Interviewer: What is the starting design, and how does it sit on its target?

Designer: It is an antibody Fv, a pair of heavy-chain and light-chain variable domains, set against a DNA alkylation repair enzyme from Lactobacillaceae. Every structure and binding outcome here is a prediction from modelled complexes, with nothing measured.

Interviewer: The target sequence is: MRATDKWVRRVGIMLQLGWKERTDSQYLQTAILANQGDEDFFIQKAIGWALRDYSKVNPEWVRTFVANHALSALAQREGCKYL

The starting antibody is: VH: EVQLQESGPSLVKPSQTLSLTCSVTGDSITSGFWSWIRKFPGNKLEYMGYINFDGSTYYHPSLKSRISITRDTSKNQHYLQLSSVTTEDTATYYCANLARFYWGEGTLVTVSA VL: DIVLTQSPATLSVTPGDSVSLSCRASQSVSSFLHWYQQKSHESPRLLIKYAKTLASGIPSRFSGSGSGTDFTLSINSVETEDFGMYFCQQANSNPSTFGGGTKLEIK

Predicted complex (target, then binder):
Amino acid sequence: MRATDKWVRRVGIMLQLGWKERTDSQYLQTAILANQGDEDFFIQKAIGWALRDYSKVNPEWVRTFVANHALSALAQREGCKYL
Amino acid sequence: EVQLQESGPSLVKPSQTLSLTCSVTGDSITSGFWSWIRKFPGNKLEYMGYINFDGSTYYHPSLKSRISITRDTSKNQHYLQLSSVTTEDTATYYCANLARFYWGEGTLVTVSA
Amino acid sequence: DIVLTQSPATLSVTPGDSVSLSCRASQSVSSFLHWYQQKSHESPRLLIKYAKTLASGIPSRFSGSGSGTDFTLSINSVETEDFGMYFCQQANSNPSTFGGGTKLEIK
Repeated sequence: MRATDKWVRRVGIMLQLGWKERTDSQYLQTAILANQGDEDFFIQKAIGWALRDYSKVNPEWVRTFVANHALSALAQREGCKYL
Repeated sequence: EVQLQESGPSLVKPSQTLSLTCSVTGDSITSGFWSWIRKFPGNKLEYMGYINFDGSTYYHPSLKSRISITRDTSKNQHYLQLSSVTTEDTATYYCANLARFYWGEGTLVTVSA
Repeated sequence: DIVLTQSPATLSVTPGDSVSLSCRASQSVSSFLHWYQQKSHESPRLLIKYAKTLASGIPSRFSGSGSGTDFTLSINSVETEDFGMYFCQQANSNPSTFGGGTKLEIK
């Protein structure tokens, strides 16, 4: 049950991968913040990936988001890789 | 438990450089964003800037010519330097991690001849 | 910079009164608005995060509401330890900015 739940949440976080300028940043912030305190490696990796992907087209949004919201060290480093 | 503590001189003369240290315990400054905020006598709060986990910095545009934020990761400390101070820089200075809602106790710095 | 305007500047009340403090943003900050209490010679104390979420250890008489540009901090039945300064902080845009504060004082 909990493993299935986390895979659904991971899919939700990564739903917009590759959407570039069409990314809904409101959806993205909601998905990330709903999982903000989750210590699961795959959840945190998904957060990092989604942030990194979006940073390719909107680096200032990602820079602002990571500066103002708590993220795991993994998510933060992965999300900021190209910043 | 994460604790932040500011230290440095409480009195600085005009035209000198204000220098403060933030000592962090319970968390590593190589994780997250570490900020300086000041509160003026009228209770107005001003965000000054941050240093992030990889050492890169952000400075508020109004302070950009006078501010420097640095760190020493071996001591788990970060530092504020504000050059060319005037009496208008008199304030209580806080170090903080705003994303995690950590605040230091604050230190009053008075700029006076 | 996003300007946060708090009103009233001062609110004089008797213990037991219920009060509401306003924070208005010059542009939308979504739900990224936090409320702090600060007493003399103390560091800011987080009360409400993300507009509506009560911070750990904060009494349930405190609550927050709003989104976008208009936010309210409510205190149901003010207690003597509640007197002090209250300010809001937006975390939507860099630089993060703060409201001018509301002083809650005994009548």

Numbering sequentially along each chain, what touches what?

Designer: The site is mostly helical, with a loop at target His69, Ala70 and Leu71. Heavy-chain Phe33, Tyr50 and Phe53 together cover target Val66, Ala67, Gln76, Arg77 and Cys80, while heavy-chain Ala99 and Arg100 meet that loop. Light-chain Phe32 and Tyr50 both lie against target Leu33 and His69, and light-chain Ala91 and Asn94 meet target Asn68.

Interviewer: The first candidate has heavy-chain Tyr50Val in CDR-H2 and Arg100Pro in CDR-H3. What happens?

Designer: The modelled interaction gets much weaker. In the parent sequence, meaning the best design so far, Tyr50 rests on target Ala67 and Arg100 hydrogen-bonds to the backbone of target Leu71. Valine is shorter and proline cannot donate a hydrogen bond, so both contacts may suffer, but the candidate cannot be placed reliably.

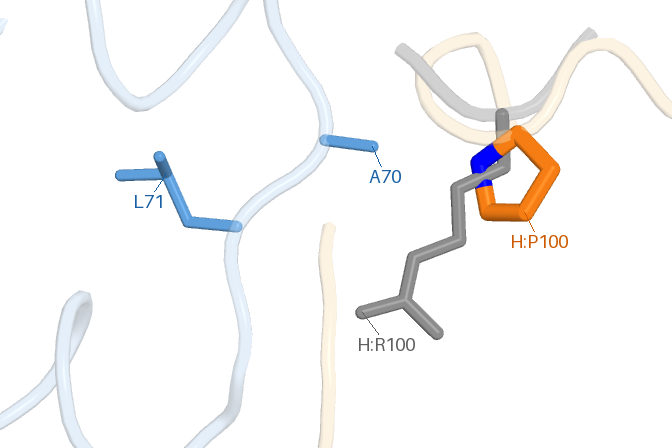
Heavy-chain Arg100Pro is overlaid on the parent pose near target Ala70 and Leu71, with the old side chain gray, the new one orange and target residues blue. Only one of the repeated predictions is pictured each time, with dashes for its possible hydrogen bonds; the text follows the consensus of the predictions, so the two can differ.

Interviewer: What about heavy-chain Phe33Ile in CDR-H1 with Phe53Ser in CDR-H2?

Designer: That pair is predicted to destabilize the complex. Phe33 lies against target Val66, Ala67 and Gln76, and Phe53 against target Gln76, Arg77 and Cys80. The new pose is uncertain, but losing both rings probably removes broad surfaces that suit these helical residues.

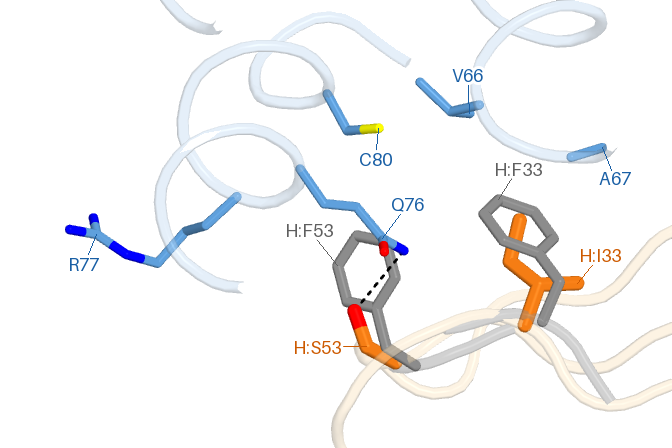
Heavy-chain Phe33Ile and Phe53Ser appear with target Val66, Ala67, Gln76, Arg77 and Cys80.

Interviewer: And light-chain Ser30Thr in CDR-L1 with Tyr50Arg in CDR-L2?

Designer: The modelled interaction weakens. Ser30 hydrogen-bonds to target Gln26 and Gln29, while Tyr50 presses against target Leu33 and His69 and hydrogen-bonds to that histidine. Threonine keeps a hydroxyl, whereas arginine replaces a ring with a flexible, charged chain. I suspect the arginine, though no dependable pose emerges to check.

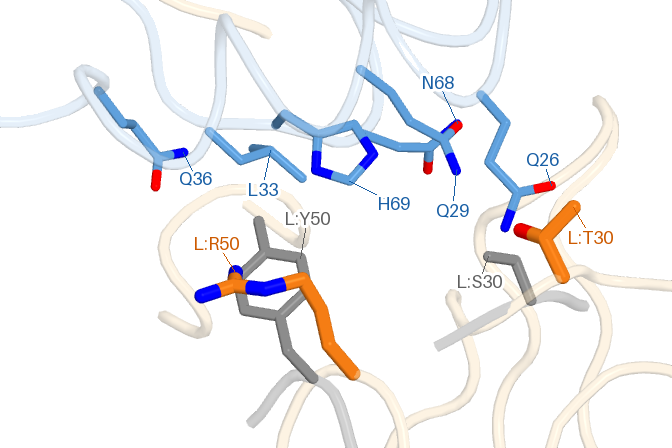
Light-chain Tyr50Arg and Ser30Thr are shown with target Gln26, Gln29, Leu33 and His69.

Interviewer: How does heavy-chain Ala99Pro in CDR-H3 fare with light-chain Asn92His in CDR-L3?

Designer: The modelled interaction gets stronger, and this becomes the parent sequence. Heavy-chain Pro99 keeps alanine's contacts with target Asn68 and His69 and also reaches target Ala70. Its compact ring may fit that loop while stiffening CDR-H3. Light-chain His92 only grazes target Thr64, as asparagine does, so proline offers the more visible explanation, without being isolated. In this model, light-chain Tyr50 also hydrogen-bonds to target Gln36.

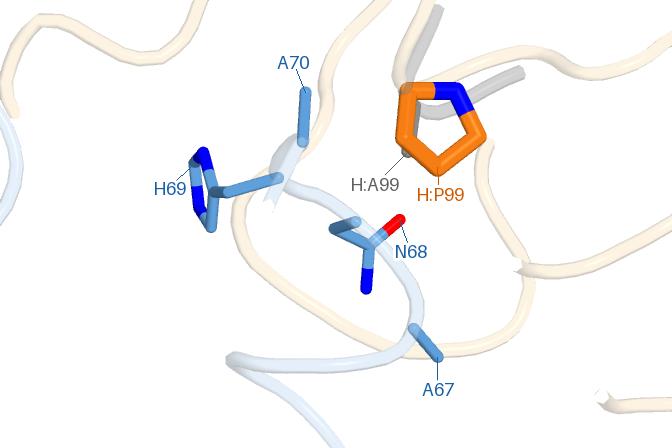
Heavy-chain Ala99Pro is drawn beside target Asn68, His69 and Ala70.

Interviewer: From that parent, what do heavy-chain Gly32Phe in CDR-H1 and light-chain Tyr50Asn do?

Designer: They are predicted to destabilize the complex greatly. Heavy-chain Gly32 hydrogen-bonds through its backbone to target Gln76, an approach that a bulky ring could obstruct. Light-chain Asn50 is polar but offers little to cover target Leu33. With no trustworthy pose, either explanation stays open.

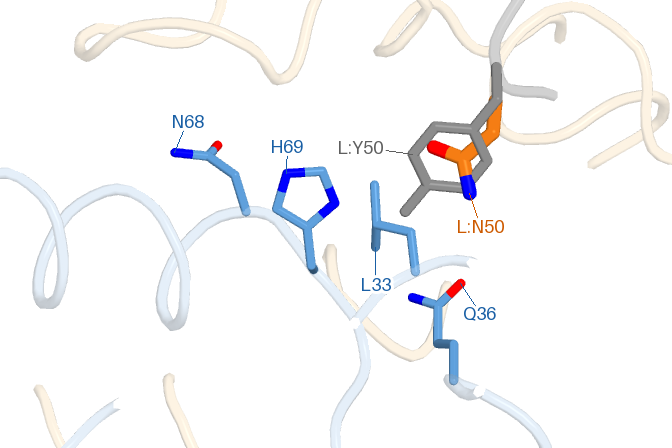
Light-chain Tyr50Asn is shown near target Leu33, Gln36 and His69.

Interviewer: Suppose the swaps are light-chain Tyr50Gln and, in CDR-L3, Ser93Tyr?

Designer: The modelled interaction is far weaker, and the antibody's placement is unclear. Glutamine could in principle hydrogen-bond to target Gln36 or His69, but lacks tyrosine's flat face for target Leu33. Ser93 only brushes target Thr64, and a large ring there could also interfere.

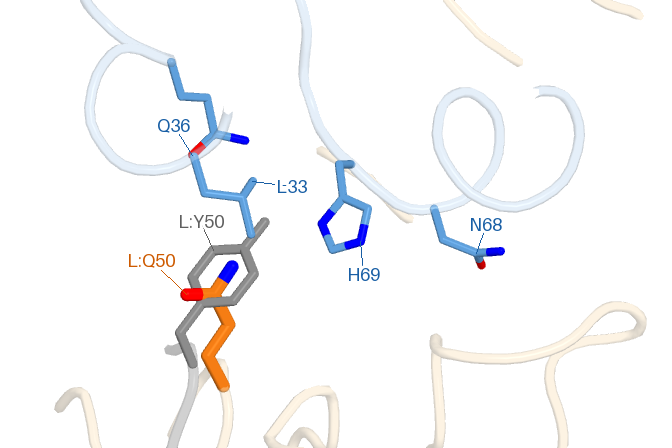
Light-chain Tyr50Gln appears with target Leu33, Gln36 and His69.

Interviewer: What comes of heavy-chain Phe33Leu with light-chain Tyr50Arg?

Designer: A large predicted destabilization of the complex. Heavy-chain Phe33 now rests on target Val66 and Ala67, and leucine keeps its hydrophobicity but not its shape. The light-chain arginine again takes the ring away from target Leu33 and His69. The model settles on no clear arrangement, so I cannot apportion the loss.

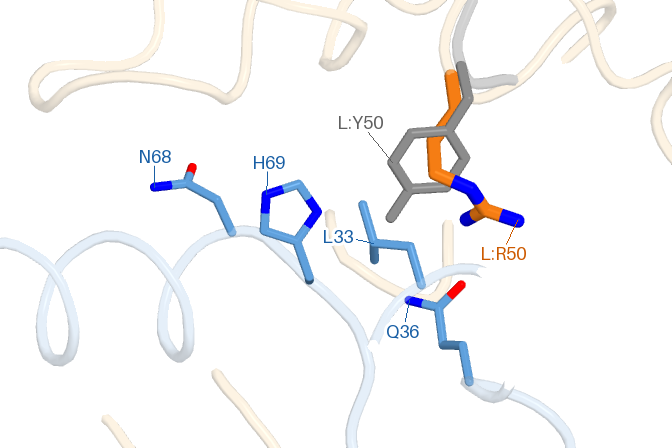
Light-chain Tyr50Arg is superimposed on the parent pose beside target Leu33, Gln36 and His69.

Interviewer: And heavy-chain Tyr50Val together with Pro99Phe?

Designer: The modelled interaction weakens sharply, leaving no reliable pose. Valine may fall short of target Ala67, while phenylalanine may be too large where proline sits against target Asn68, His69 and Ala70. Both candidates with this valine fare badly, although each also alters CDR-H3.

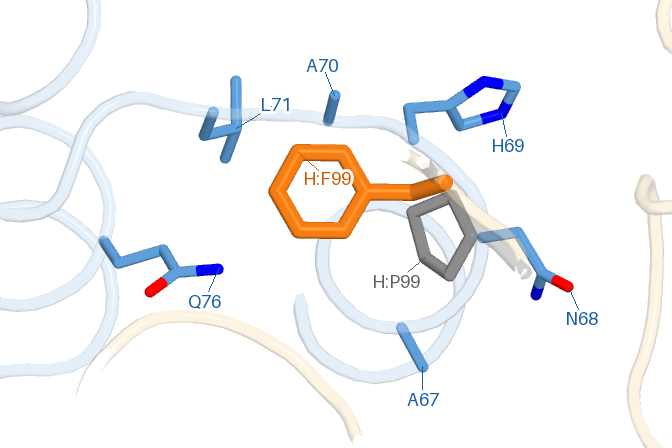
Heavy-chain Pro99Phe is laid over the parent pose near target Asn68, His69 and Ala70.

Interviewer: How about heavy-chain Ser31Thr in CDR-H1 with light-chain Tyr50Gly?

Designer: These are predicted to destabilize the complex severely. Heavy-chain Ser31 hardly meets target Ala73 and Gln76, and threonine is a modest change. Glycine removes the whole light-chain side chain that engages target Leu33, Gln36 and His69. The pose is unresolved, but a need for that tyrosine would fit all its replacements so far.

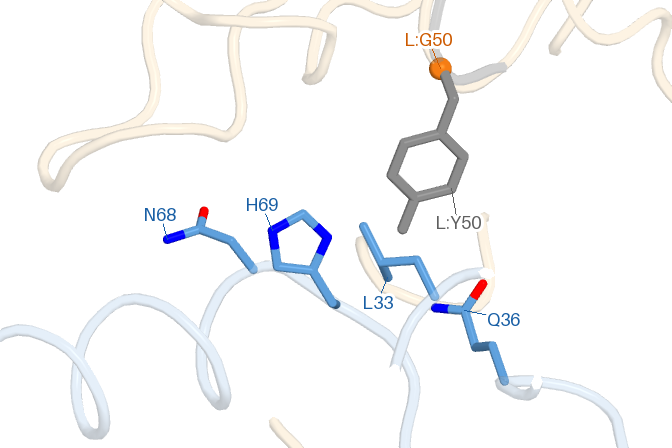
Light-chain Tyr50Gly is displayed with target Leu33, Gln36 and His69.

Interviewer: What happens with heavy-chain Phe33Tyr and light-chain Ser31Asp in CDR-L1?

Designer: They are predicted to stabilize the complex, and both enter the parent sequence. Heavy-chain Tyr33 keeps a ring on target Val66 and Ala67, adding a hydroxyl with no evident hydrogen bond to the target. Light-chain position 31 has no lasting target contact before or after, and light-chain Tyr50 loses its bond to target Gln36. The contacts do not explain the gain.

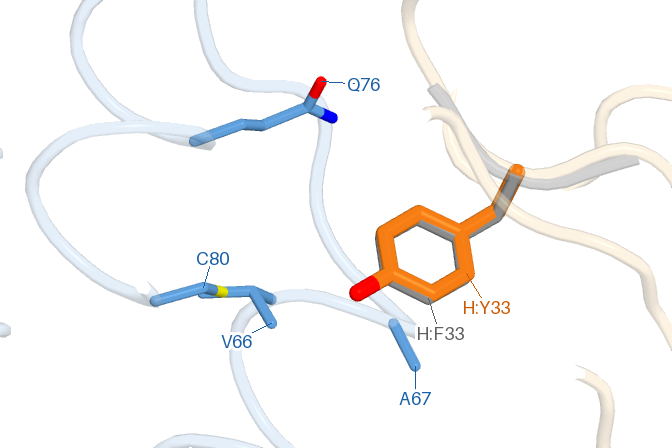
Heavy-chain Phe33Tyr is shown with target Val66, Ala67, Gln76 and Cys80.

Interviewer: What if heavy-chain Tyr33Phe reverses that swap, alongside light-chain Ser93Leu?

Designer: The modelled interaction gets weaker. Either heavy-chain ring lies on target Val66 and Ala67, and light-chain Leu93 skims target Thr64 just as serine does. The result fits a preference for tyrosine at heavy-chain position 33, but the leucine could equally be responsible.

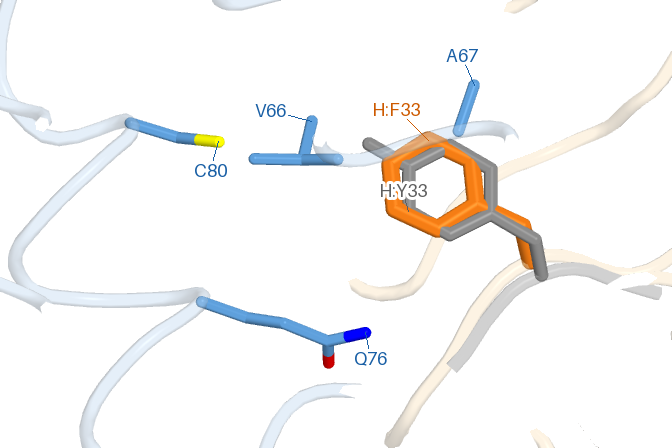
Heavy-chain Tyr33Phe appears beside target Val66, Ala67, Gln76 and Cys80.

Interviewer: And light-chain Ala91Tyr with His92Leu, both in CDR-L3?

Designer: Much weaker, as the interaction is modelled. Ala91 sits directly against target Asn68, where tyrosine may not have room, whereas His92 makes only marginal contact with target Thr64. Crowding is plausible, but the candidate's position is too uncertain to confirm it.

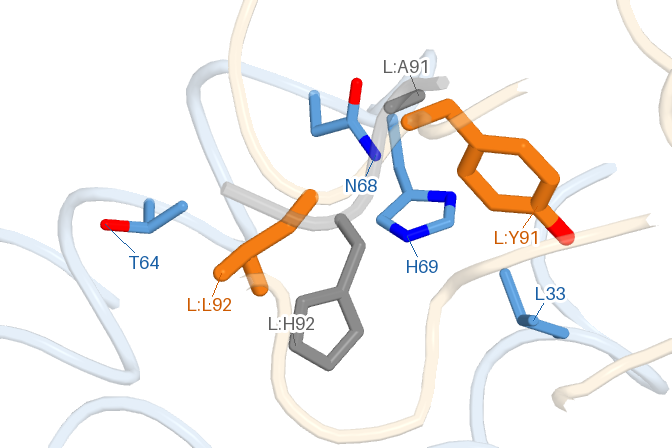
Light-chain His92Leu and Ala91Tyr are drawn with target Leu33, Thr64, Asn68 and His69.

Interviewer: How do heavy-chain Asp54Gly in CDR-H2 and light-chain Ser96Thr in CDR-L3 turn out?

Designer: The modelled interaction strengthens, making this the parent sequence. Neither residue at heavy-chain position 54 holds a target contact, and light-chain Thr96 only grazes target Asn68, like serine. Glycine might ease the turn beside heavy-chain Phe53, but that is conjecture, since the contacts show no cause.

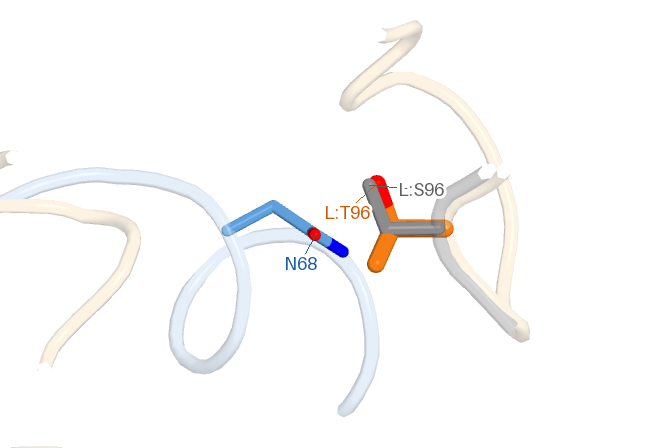
Light-chain Ser96Thr is shown next to target Asn68.

Interviewer: What about heavy-chain Phe53Leu with light-chain Ser30Tyr?

Designer: The pair is predicted to destabilize the complex substantially. Heavy-chain Leu53 still meets target Gln76 and Arg77 but misses Cys80, and heavy-chain Gly32 loses its backbone bond to target Gln76. Light-chain Ser30, by now only loosely near target Gln26 and Gln29, becomes a tyrosine resting on Gln26, and light-chain Asn94 gains contact with target Thr64. Those additions apparently cannot compensate, suggesting that phenylalanine's reach matters.

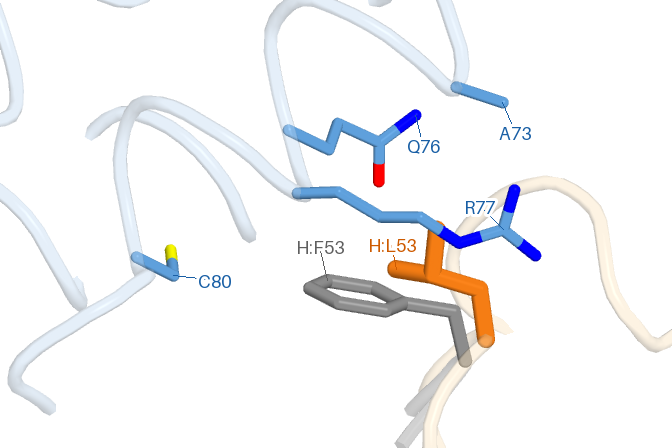
Heavy-chain Phe53Leu appears with target Gln76, Arg77 and Cys80.

Interviewer: And light-chain Ser30Thr with Phe32Tyr, both in CDR-L1?

Designer: The modelled interaction gets weaker. Thr30 stays at the fringe of target Gln26 and Gln29. Tyr32 keeps the ring's contacts with target Gln29, Leu33 and His69 and adds a hydrogen bond to Gln29, while light-chain Asn94 picks up target Thr64. These contacts leave the loss unexplained. A new hydrogen bond need not repay the cost of taking polar groups out of water.

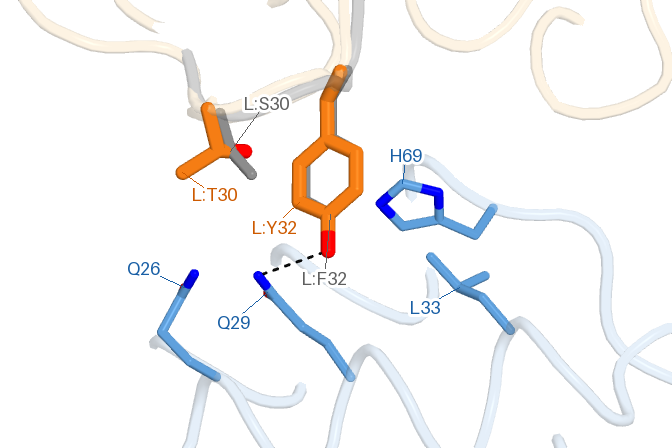
Light-chain Phe32Tyr and Ser30Thr are displayed with target Gln26, Gln29, Leu33 and His69.

Interviewer: What follows from heavy-chain Arg100Lys and light-chain Phe32Gln?

Designer: A far weaker modelled interaction. Heavy-chain Arg100 lies along target Ala70 and bonds to the backbone of target Leu71; lysine keeps the charge but loses the bond and scarcely reaches Ala70. Light-chain Gln32 hydrogen-bonds to target Gln29 and His69 and still rests on the histidine, but gives up target Leu33. Light-chain Ser30 also gains a bond to target Gln26. The new polar contacts seem a poor trade for the ring and arginine's guanidinium group.

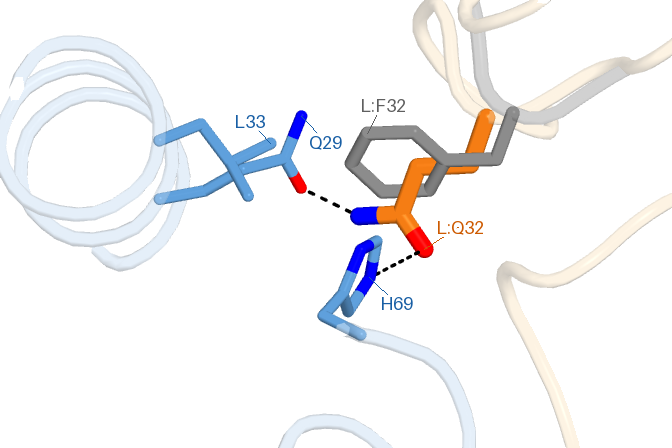
Light-chain Phe32Gln is drawn near target Gln29, Leu33 and His69.

Interviewer: And heavy-chain Tyr33Arg with Tyr50Leu?

Designer: They are predicted to destabilize the complex heavily. Both tyrosines rest on target Ala67, with Tyr33 also covering target Val66. Arginine would bring charge to this nonpolar patch, and leucine offers less surface than a ring. That remains inference, as no convincing pose forms.

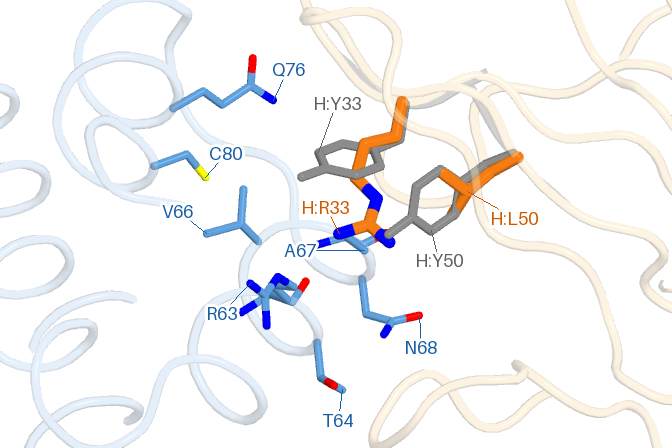
Heavy-chain Tyr33Arg and Tyr50Leu are overlaid on the parent pose near target Val66, Ala67, Gln76 and Cys80.

Interviewer: Which design comes out best overall?

Designer: The one carrying heavy-chain Phe33Tyr, Asp54Gly and Ala99Pro with light-chain Ser31Asp, Asn92His and Ser96Thr. Its modelled interaction is much stronger than the starting design's, though the predicted interface is only moderately certain.

Its sequence is: VH: EVQLQESGPSLVKPSQTLSLTCSVTGDSITSGYWSWIRKFPGNKLEYMGYINFGGSTYYHPSLKSRISITRDTSKNQHYLQLSSVTTEDTATYYCANLPRFYWGEGTLVTVSA VL: DIVLTQSPATLSVTPGDSVSLSCRASQSVSDFLHWYQQKSHESPRLLIKYAKTLASGIPSRFSGSGSGTDFTLSINSVETEDFGMYFCQQAHSNPTTFGGGTKLEIK

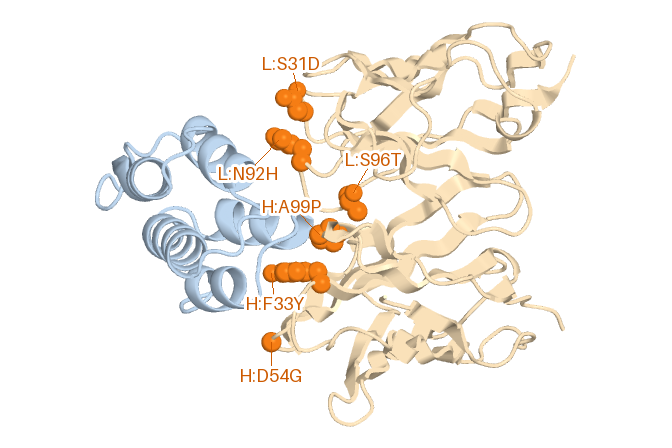
The whole final complex shows the target in pale blue and the antibody in pale orange, with side chains that differ from the start as orange spheres.

Interviewer: So what does this target want from a binder?

Designer: The predictions favor aromatic rings over its helical surfaces: heavy-chain Tyr33 and Tyr50 at target Val66 and Ala67, heavy-chain Phe53 across target Gln76, Arg77 and Cys80, and light-chain Phe32 and Tyr50 at target Leu33 and His69. They favor compact residues at close approaches, namely heavy-chain Gly32 and Pro99 and light-chain Ala91. Heavy-chain Arg100 supplies a hydrogen bond to the backbone of target Leu71, and light-chain Asn94 one to target Asn68.

Because the swaps come in pairs, each individual preference is an inference. Still, the predictions argue against replacing those rings with aliphatic, small polar or charged side chains, enlarging the compact positions, substituting the arginine, or giving up nonpolar contact to gain hydrogen bonds.